# Side-chain changes in a minibinder against a Clostridium regulator

The starting design is a 68-residue minibinder that lays two helices against its target, a predicted transcriptional regulator from Clostridium. All effects on binding described here, like the structures, are computed rather than measured.

Target sequence: MDNKLSKIPTETFGEYIKRIRELRGYSQRKLSTLSDLSNTTICRIEKGSENGIENPDAETVVKLAEGLKLEKKALLIAAGYLDNENVEETTDLKECIRIALQKLGWINSYNDINEETITYVEFLLKKYGNKYKQIP

Starting design: HLTRAERIERIEKRKVAQFYGKRASYLRTRAEMRAQGASPGELARLKREYFASLVDLFEQLFQDLAAA

Backbone model:
């Protein structure tokens, strides 16, 4: 089973917070209590760019991680305060391939594993990718 | 009058070129934004948009292969 608590590469921070809050079965009011943030702050974070808070400060992100029982570093990365070091991170690339297959209806949700297709794409990138290694 | 195998190879090569083009553009833009003091939210948005474009690329790859 894939890690449901990990951020989906294409979701916004607010979408991620809402998804995990709902996975935990928390109302916004419950999360407000658990994170020591106002209910209004929670609501605005989930709205993001839609008249909300798109870029919460690091202290707020840490409080959210505590309330949602998420790793602090993972949530700081999701908010843009820390980097995952490698844009060729195989986990994120694999997830993008899975999302594409889901959008086409070729697999069900995240519960399906199509390792042969993922391996094929990774093989293509290696097979034809050597000439791009020195792109300035 | 390309064979199916030849059509597949052309699709594969084109999509790999597009992938590395997107990757290079993302890395360059990220470095520029960091040098200019971009906010955490701006960097996160750039990364999310990059991944969205990769999803679109893989979608096109699979559709093109199925049609080949």
């Amino acid at each position: 089973m894939d890690n449901k608590l990990s951020k989906i590469p294409t979701e916004t921070f607010g979408e991620y917070i809402k998804r995990i809050r709902e996975l935990r079965g928390y109302s916004q009011r419950k999360l407000s209590t658990l994170s020591d943030l106002s209910n209004t702050t929670i609501c605005r974070i989930e709205k993001g760019s839609e008249n909300g808070i798109e870029n919460p400060d690091a202290e707020t992100v840490v409080k959210l991680a505590e309330g949602l029982k998420l790793e602090k570093k993972a949530l700081l990365i999701a908010a843009g305060y820390l980097d995952n070091e490698n844009v060729e991170e195989t986990t994120d690339l694999k997830e993008c391939i899975r999302i594409a297959l889901q959008k086409l209806g070729w697999i069900n949700s995240y519960n399906d594993i199509n390792e042969e297709t993922i391996t094929y794409v990774e093989f293509l990138l290696k097979k034809y990718g050597n000439k791009y290694k020195q792109i300035p | 009058h390309l064979t199916r195998a030849e059509r597949i190879e052309r699709i594969e090569k084109r999509k790999v070129a597009q992938f590395y083009g997107k990757r290079a553009s993302y890395l360059r833009t990220r470095a520029e934004m960091r040098a200019q003091g971009a906010s955490p939210g701006e960097l996160a948005r750039l990364k999310r948009e990059y991944f969205a474009s990769l999803v679109d690329l893989f979608e096109q790859l699979f559709q093109d292969l199925a049609a080949a």

The binder's first helix rests against target Leu124, Leu125 and Tyr128. Its second runs from the loops around target Thr10 and Gly80 along a hydrophobic surface that includes target Cys96, Ile97 and Ala100. This design is the first running best.

## Aspartate in place of Arg48

Does this mutation leave predicted binding better or worse than the running best? Worse. Binder Arg48 lies against target Thr10, Glu11 and Thr12, whereas aspartate makes no steady contact. It is probably too short, and its charge may sit poorly near target Glu11.

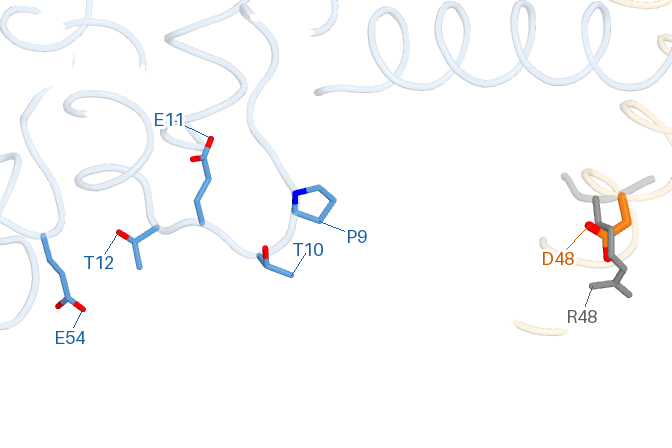
Aspartate (orange) in place of Arg48 (gray), with target Thr10, Glu11 and Thr12 (blue). Only one of the repeated predictions is pictured each time, with dashes for its possible hydrogen bonds; the description keeps to bonds found in a majority of the models.

## Leucine in place of Glu12, tyrosines in place of Phe19 and Phe58

Do these mutations give the target a stronger partner? No, a far weaker one is predicted. Binder Leu12 lacks glutamate's hydrogen bond to target Tyr120, and binder Tyr20 loses its bond to the target backbone. Binder Tyr58 brings a hydroxyl among target Cys96, Ile97 and Leu125, possibly a costly burial, though no mutation is tested alone.

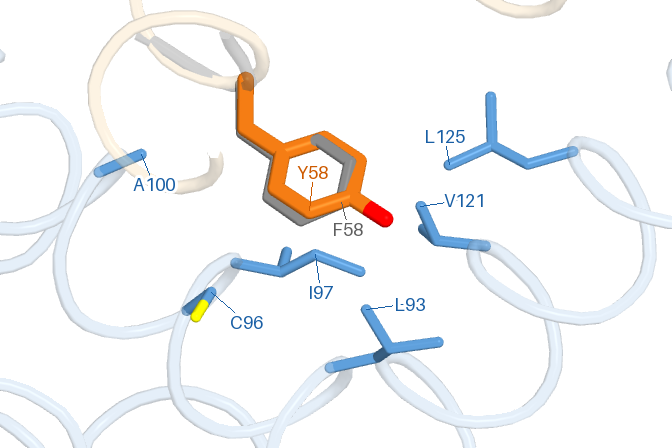
Tyrosine in place of Phe58, with target Leu93, Cys96, Ile97 and Leu125.

## Tryptophan in place of Glu12, tyrosines in place of Gly41 and Glu59

How do these substitutions alter the modelled interaction? It is greatly diminished. Binder Tyr41 gains a hydrogen bond to target Glu54, but the replaced glutamates' hydrogen bond to target Tyr120 and salt bridge to target Lys103 disappear. Binder Trp12 reaches target Val121 while binder Phe58 leaves it, which suggests crowding.

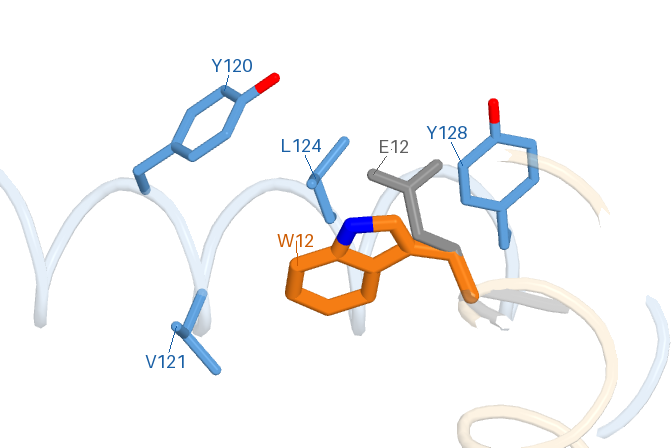
Tryptophan in place of Glu12, with target Tyr120, Val121 and Leu124.

## Tyrosine in place of Pro40

Is this variant worth pursuing for binding? No, it is predicted to bind worse. Both side chains touch target Gly80 and Tyr81, so the contacts do not explain the drop. Proline may better suit the start of the binder's second helix.

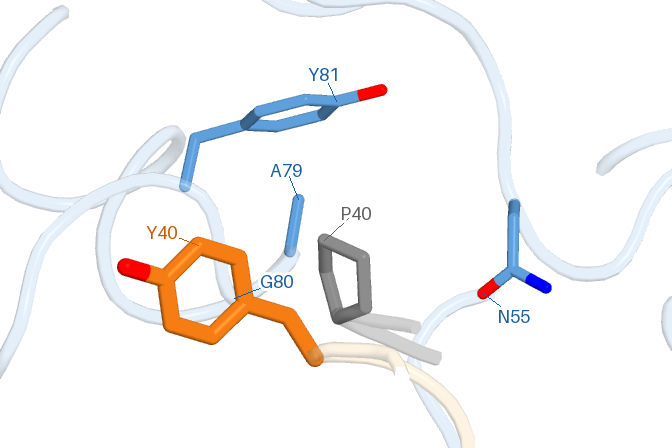
Tyrosine in place of Pro40, with target Gly80 and Tyr81.

## Tyrosines in place of Lys47 and Phe58, isoleucine in place of Glu59

After these mutations, does predicted binding go down? Yes, it does. Binder position 47 switches its hydrogen bond from target Asn84 to Asp92, and binder Tyr58 keeps phenylalanine's partners. Target Lys103 loses its salt bridges to binder positions 56 and 59. The individual effects cannot be separated.

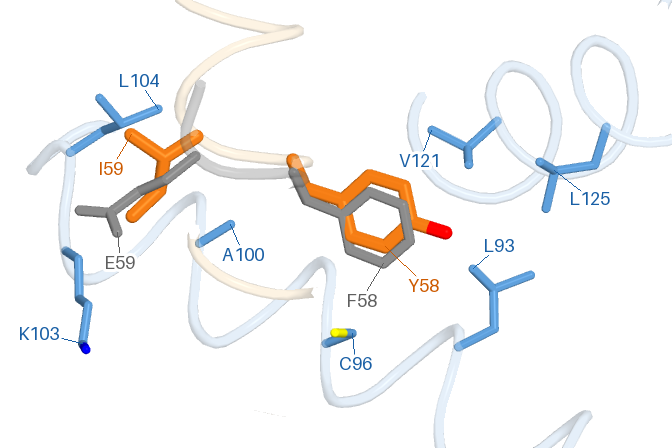
Tyrosine in place of Phe58 and isoleucine in place of Glu59, with target Leu93, Cys96 and Lys103.

## Tyrosine in place of Phe51

Would this variant be a stronger or a weaker candidate? Stronger, by prediction. The ring stays against target Pro9, Asp92 and Cys96 and adds a hydrogen bond to that aspartate, the likely source of the gain. This variant becomes the running best.

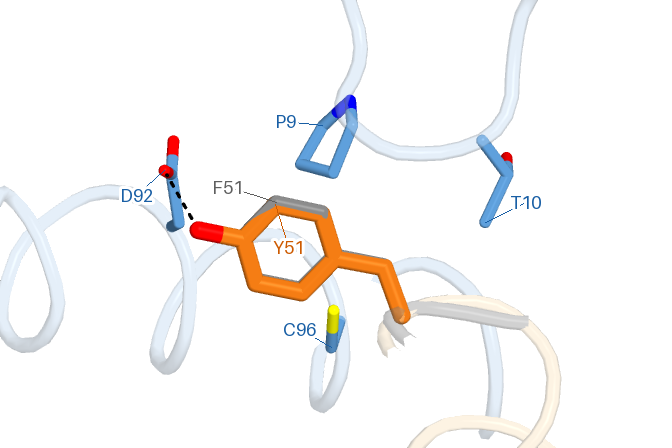
Tyrosine in place of Phe51, with target Pro9, Asp92 and Cys96.

## Threonine in place of Val55

Does this mutation leave binding better or worse? Neither; predicted binding is about equal. Similar in shape to valine, threonine still meets target Ile99 and Ala100, though no longer Cys96. The binder keeps valine.

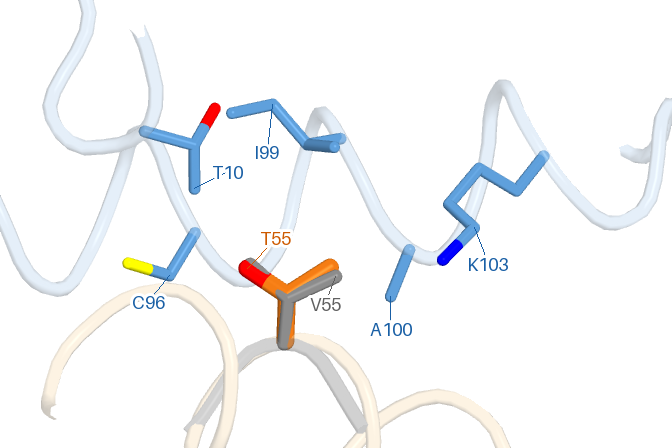
Threonine in place of Val55, with target Cys96, Ile99 and Ala100.

## Phenylalanine in place of Leu43

Does this mutation give the target a stronger partner? No, an equivalent one is predicted. Either side chain only grazes target Gly80, so the ring apparently adds little and is not kept.

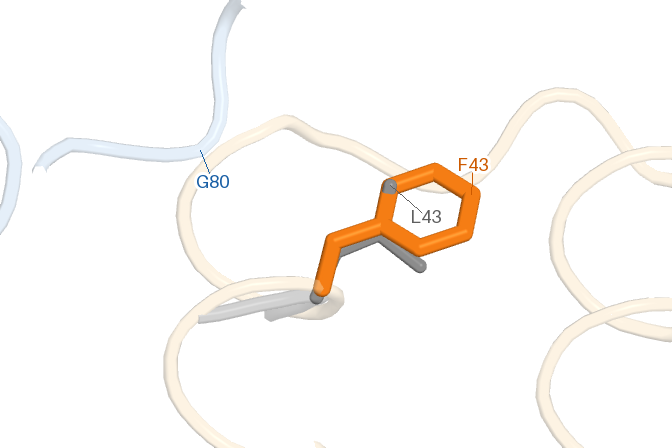
Phenylalanine in place of Leu43, with target Gly80.

## Valine in place of Leu54

How does this substitution alter the computed interaction? It leaves it essentially unaltered. Leucine skims target Leu93, while valine meets target Cys96. Binder Phe58 meanwhile loses target Leu93, perhaps cancelling any gain. Leucine stays.

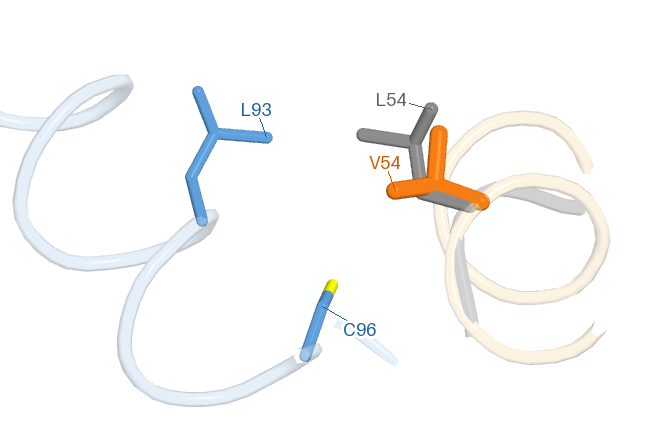
Valine in place of Leu54, with target Leu93 and Cys96.

## Lysine in place of Arg28

Is this variant worth pursuing? Not for binding, which is predicted to be about the same. Neither positively charged side chain holds a steady contact with the target, and arginine stays.

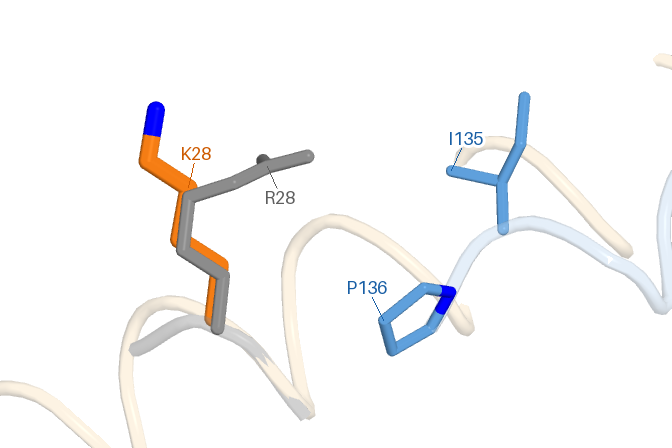
Lysine in place of Arg28, with target Ile135 and Pro136.

## Methionine in place of Leu61

After this mutation, does predicted binding go down? No, it goes up instead. Leucine only brushes target Val121 and Leu124, whereas methionine settles against that valine, perhaps because its unbranched chain bends to fit. Binder Tyr51 also gains a hydrogen bond to target Asn84. Met61 joins Tyr51 in the running best.

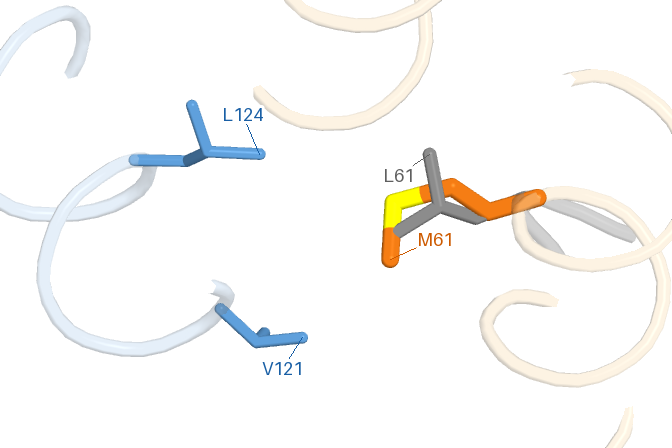
Methionine in place of Leu61, with target Val121 and Leu124.

## Tyrosine in place of Arg23, isoleucine in place of Lys47, arginine in place of Tyr51

Would this variant be a stronger or a weaker candidate? Far weaker, by prediction. Binder position 23 trades its salt bridge with target Glu89 for a hydrogen bond, and binder Ile47 lets go of target Asn84. Binder Arg51 pairs with target Asp92 but approaches the like charge of target Lys7. Any of these may contribute.

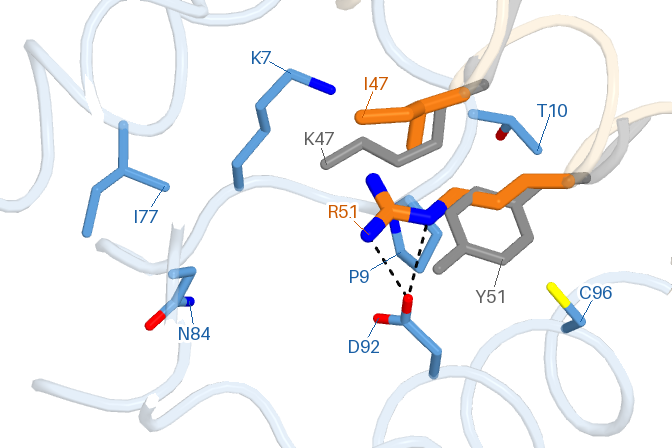
Arginine in place of Tyr51 and isoleucine in place of Lys47, with target Lys7, Asn84 and Asp92.

## Glutamate in place of Ala52

Does this mutation leave binding better or worse? Neither; computed binding is about equal. Glutamate leans on target Thr10, which alanine scarcely reaches, but forms no hydrogen bond or salt bridge. Alanine stays.

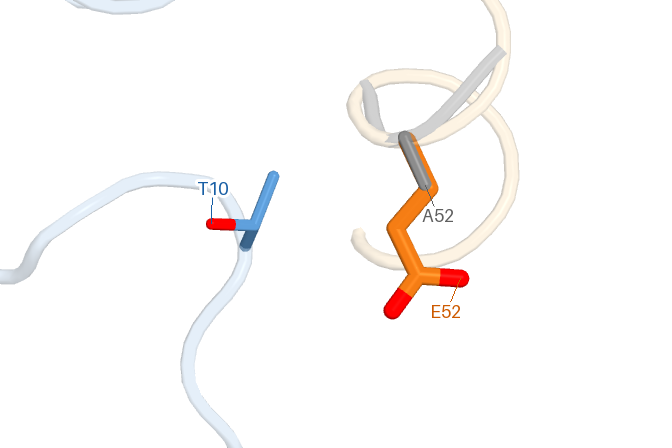
Glutamate in place of Ala52, with target Thr10.

## Leucines in place of Arg34 and Phe62, isoleucine in place of Leu54

Do these mutations give the target a stronger partner? No, a much weaker one is expected. Binder Leu62 retains target Leu101, Leu104 and Trp106 but loses Ile97, Ala100, Thr117 and Val121, plausibly underfilling the pocket. Binder Leu34 lacks arginine's salt bridge to target Asp83, although binder Arg30 forms one instead, and binder Ile54 meets target Cys96. No single cause is isolated.

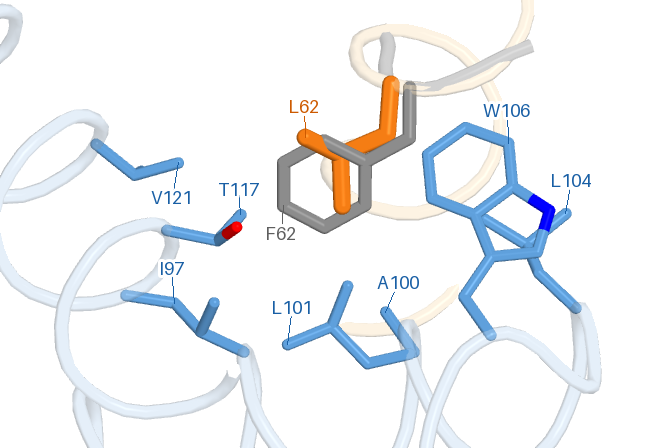
Leucine in place of Phe62, with target Ile97, Leu101, Trp106 and Val121.

## Isoleucine in place of Glu9, valine in place of Lys13, arginine in place of Val55

How do these substitutions alter the modelled interaction? It is sharply diminished. Binder positions 9 and 13 meet target Tyr128 much as before. Binder Arg55 loses valine's contact with target Ala100, and distant hydrogen bonds to target Asn55 and Asn84 vanish. The long arginine may shift the helix, but the other mutations could also matter.

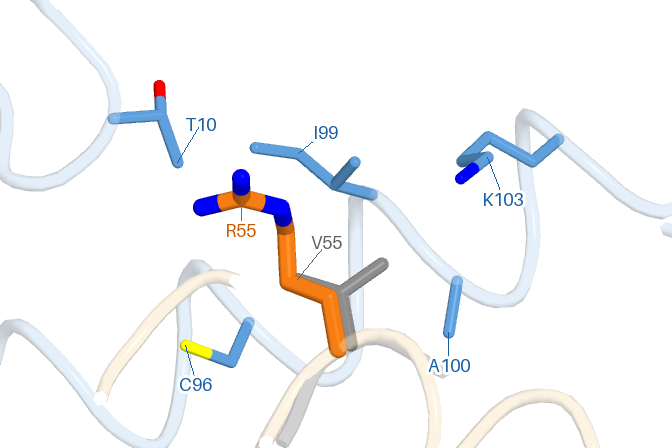
Arginine in place of Val55, with target Cys96, Ile99 and Ala100.

## Phenylalanine in place of Leu65

Is this variant worth pursuing? Not for binding, which is predicted to stay about level. Both side chains rest on target Tyr120, and the ring finds no new partner. Leucine stays.

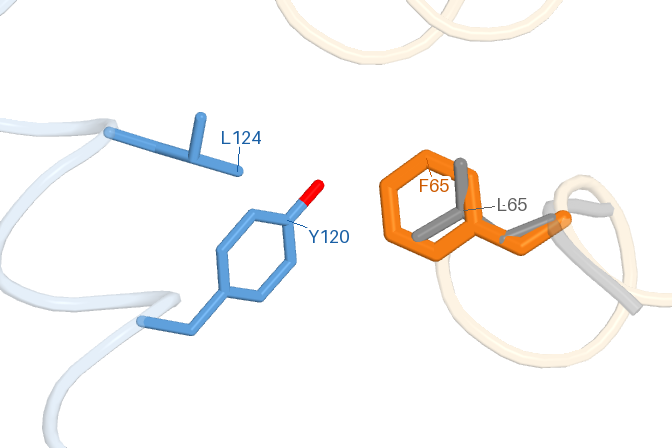
Phenylalanine in place of Leu65, with target Tyr120 and Leu124.

## Isoleucine in place of Leu43, arginine in place of Lys47, methionine in place of Glu59

After these mutations, does predicted binding go down? No, it rises, and all three are kept. Binder Arg47 retains lysine's hydrogen bond to target Asn84 and adds bonds to the backbone of target Ile77 and Leu82, as its broad guanidinium group allows. Binder Met59 adds contact with target Ala100, although the salt bridges to target Lys103 go. Binder Ile43 remains peripheral, and binder Arg30 pairs with target Asp83. The credit belongs to the combination.

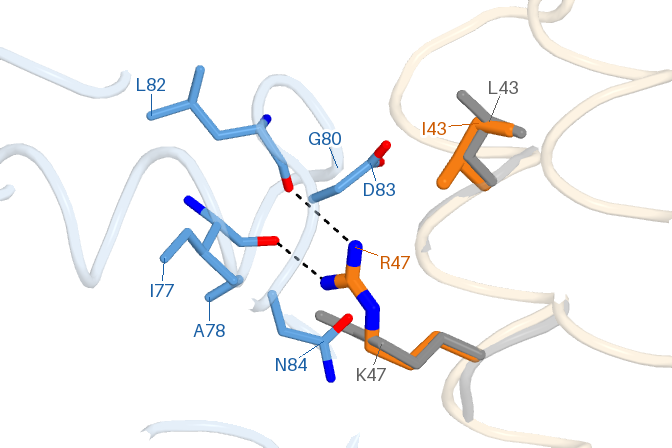
Arginine in place of Lys47 and isoleucine in place of Leu43, with target Ile77, Leu82 and Asn84.

## What this target wants from a binder

The overall best carries Ile43, Arg47, Tyr51, Met59 and Met61. It is predicted to bind far better than the starting design, with a confidently modelled interface.

Final design: HLTRAERIERIEKRKVAQFYGKRASYLRTRAEMRAQGASPGEIARLRREYYASLVDLFMQMFQDLAAA

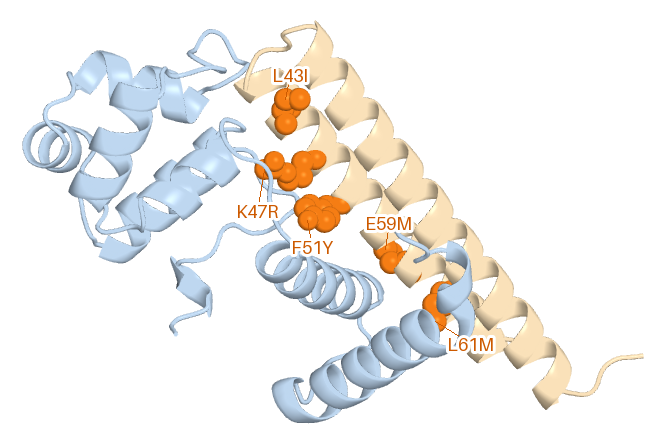
The final complex, with the target pale blue, the binder pale orange and the mutated side chains as orange spheres.

The predictions favor a hydrophobic center, with binder Phe58 and Phe62 against target Ile97 and Val121, flanked by binder Val16 and Phe19. They prefer flexible methionine to leucine at binder position 61, and accept compact valine or threonine at 55.

Around that center, they favor binder side chains with reach and hydrogen-bonding groups: Tyr51 toward target Asp92, and Arg48 along the loop at target Glu11. Support for binder Glu12, Arg23, Arg34, Arg47 and Met59, as for the central phenylalanines, comes only from combined mutations.

The predictions disfavor aspartate at binder position 48 and tyrosine at 40. Less certainly, they argue against tyrosine at 58, leucine at 62 and arginine at 51 or 55. Extra bulk at 43, 52 or 65 brings no predicted gain.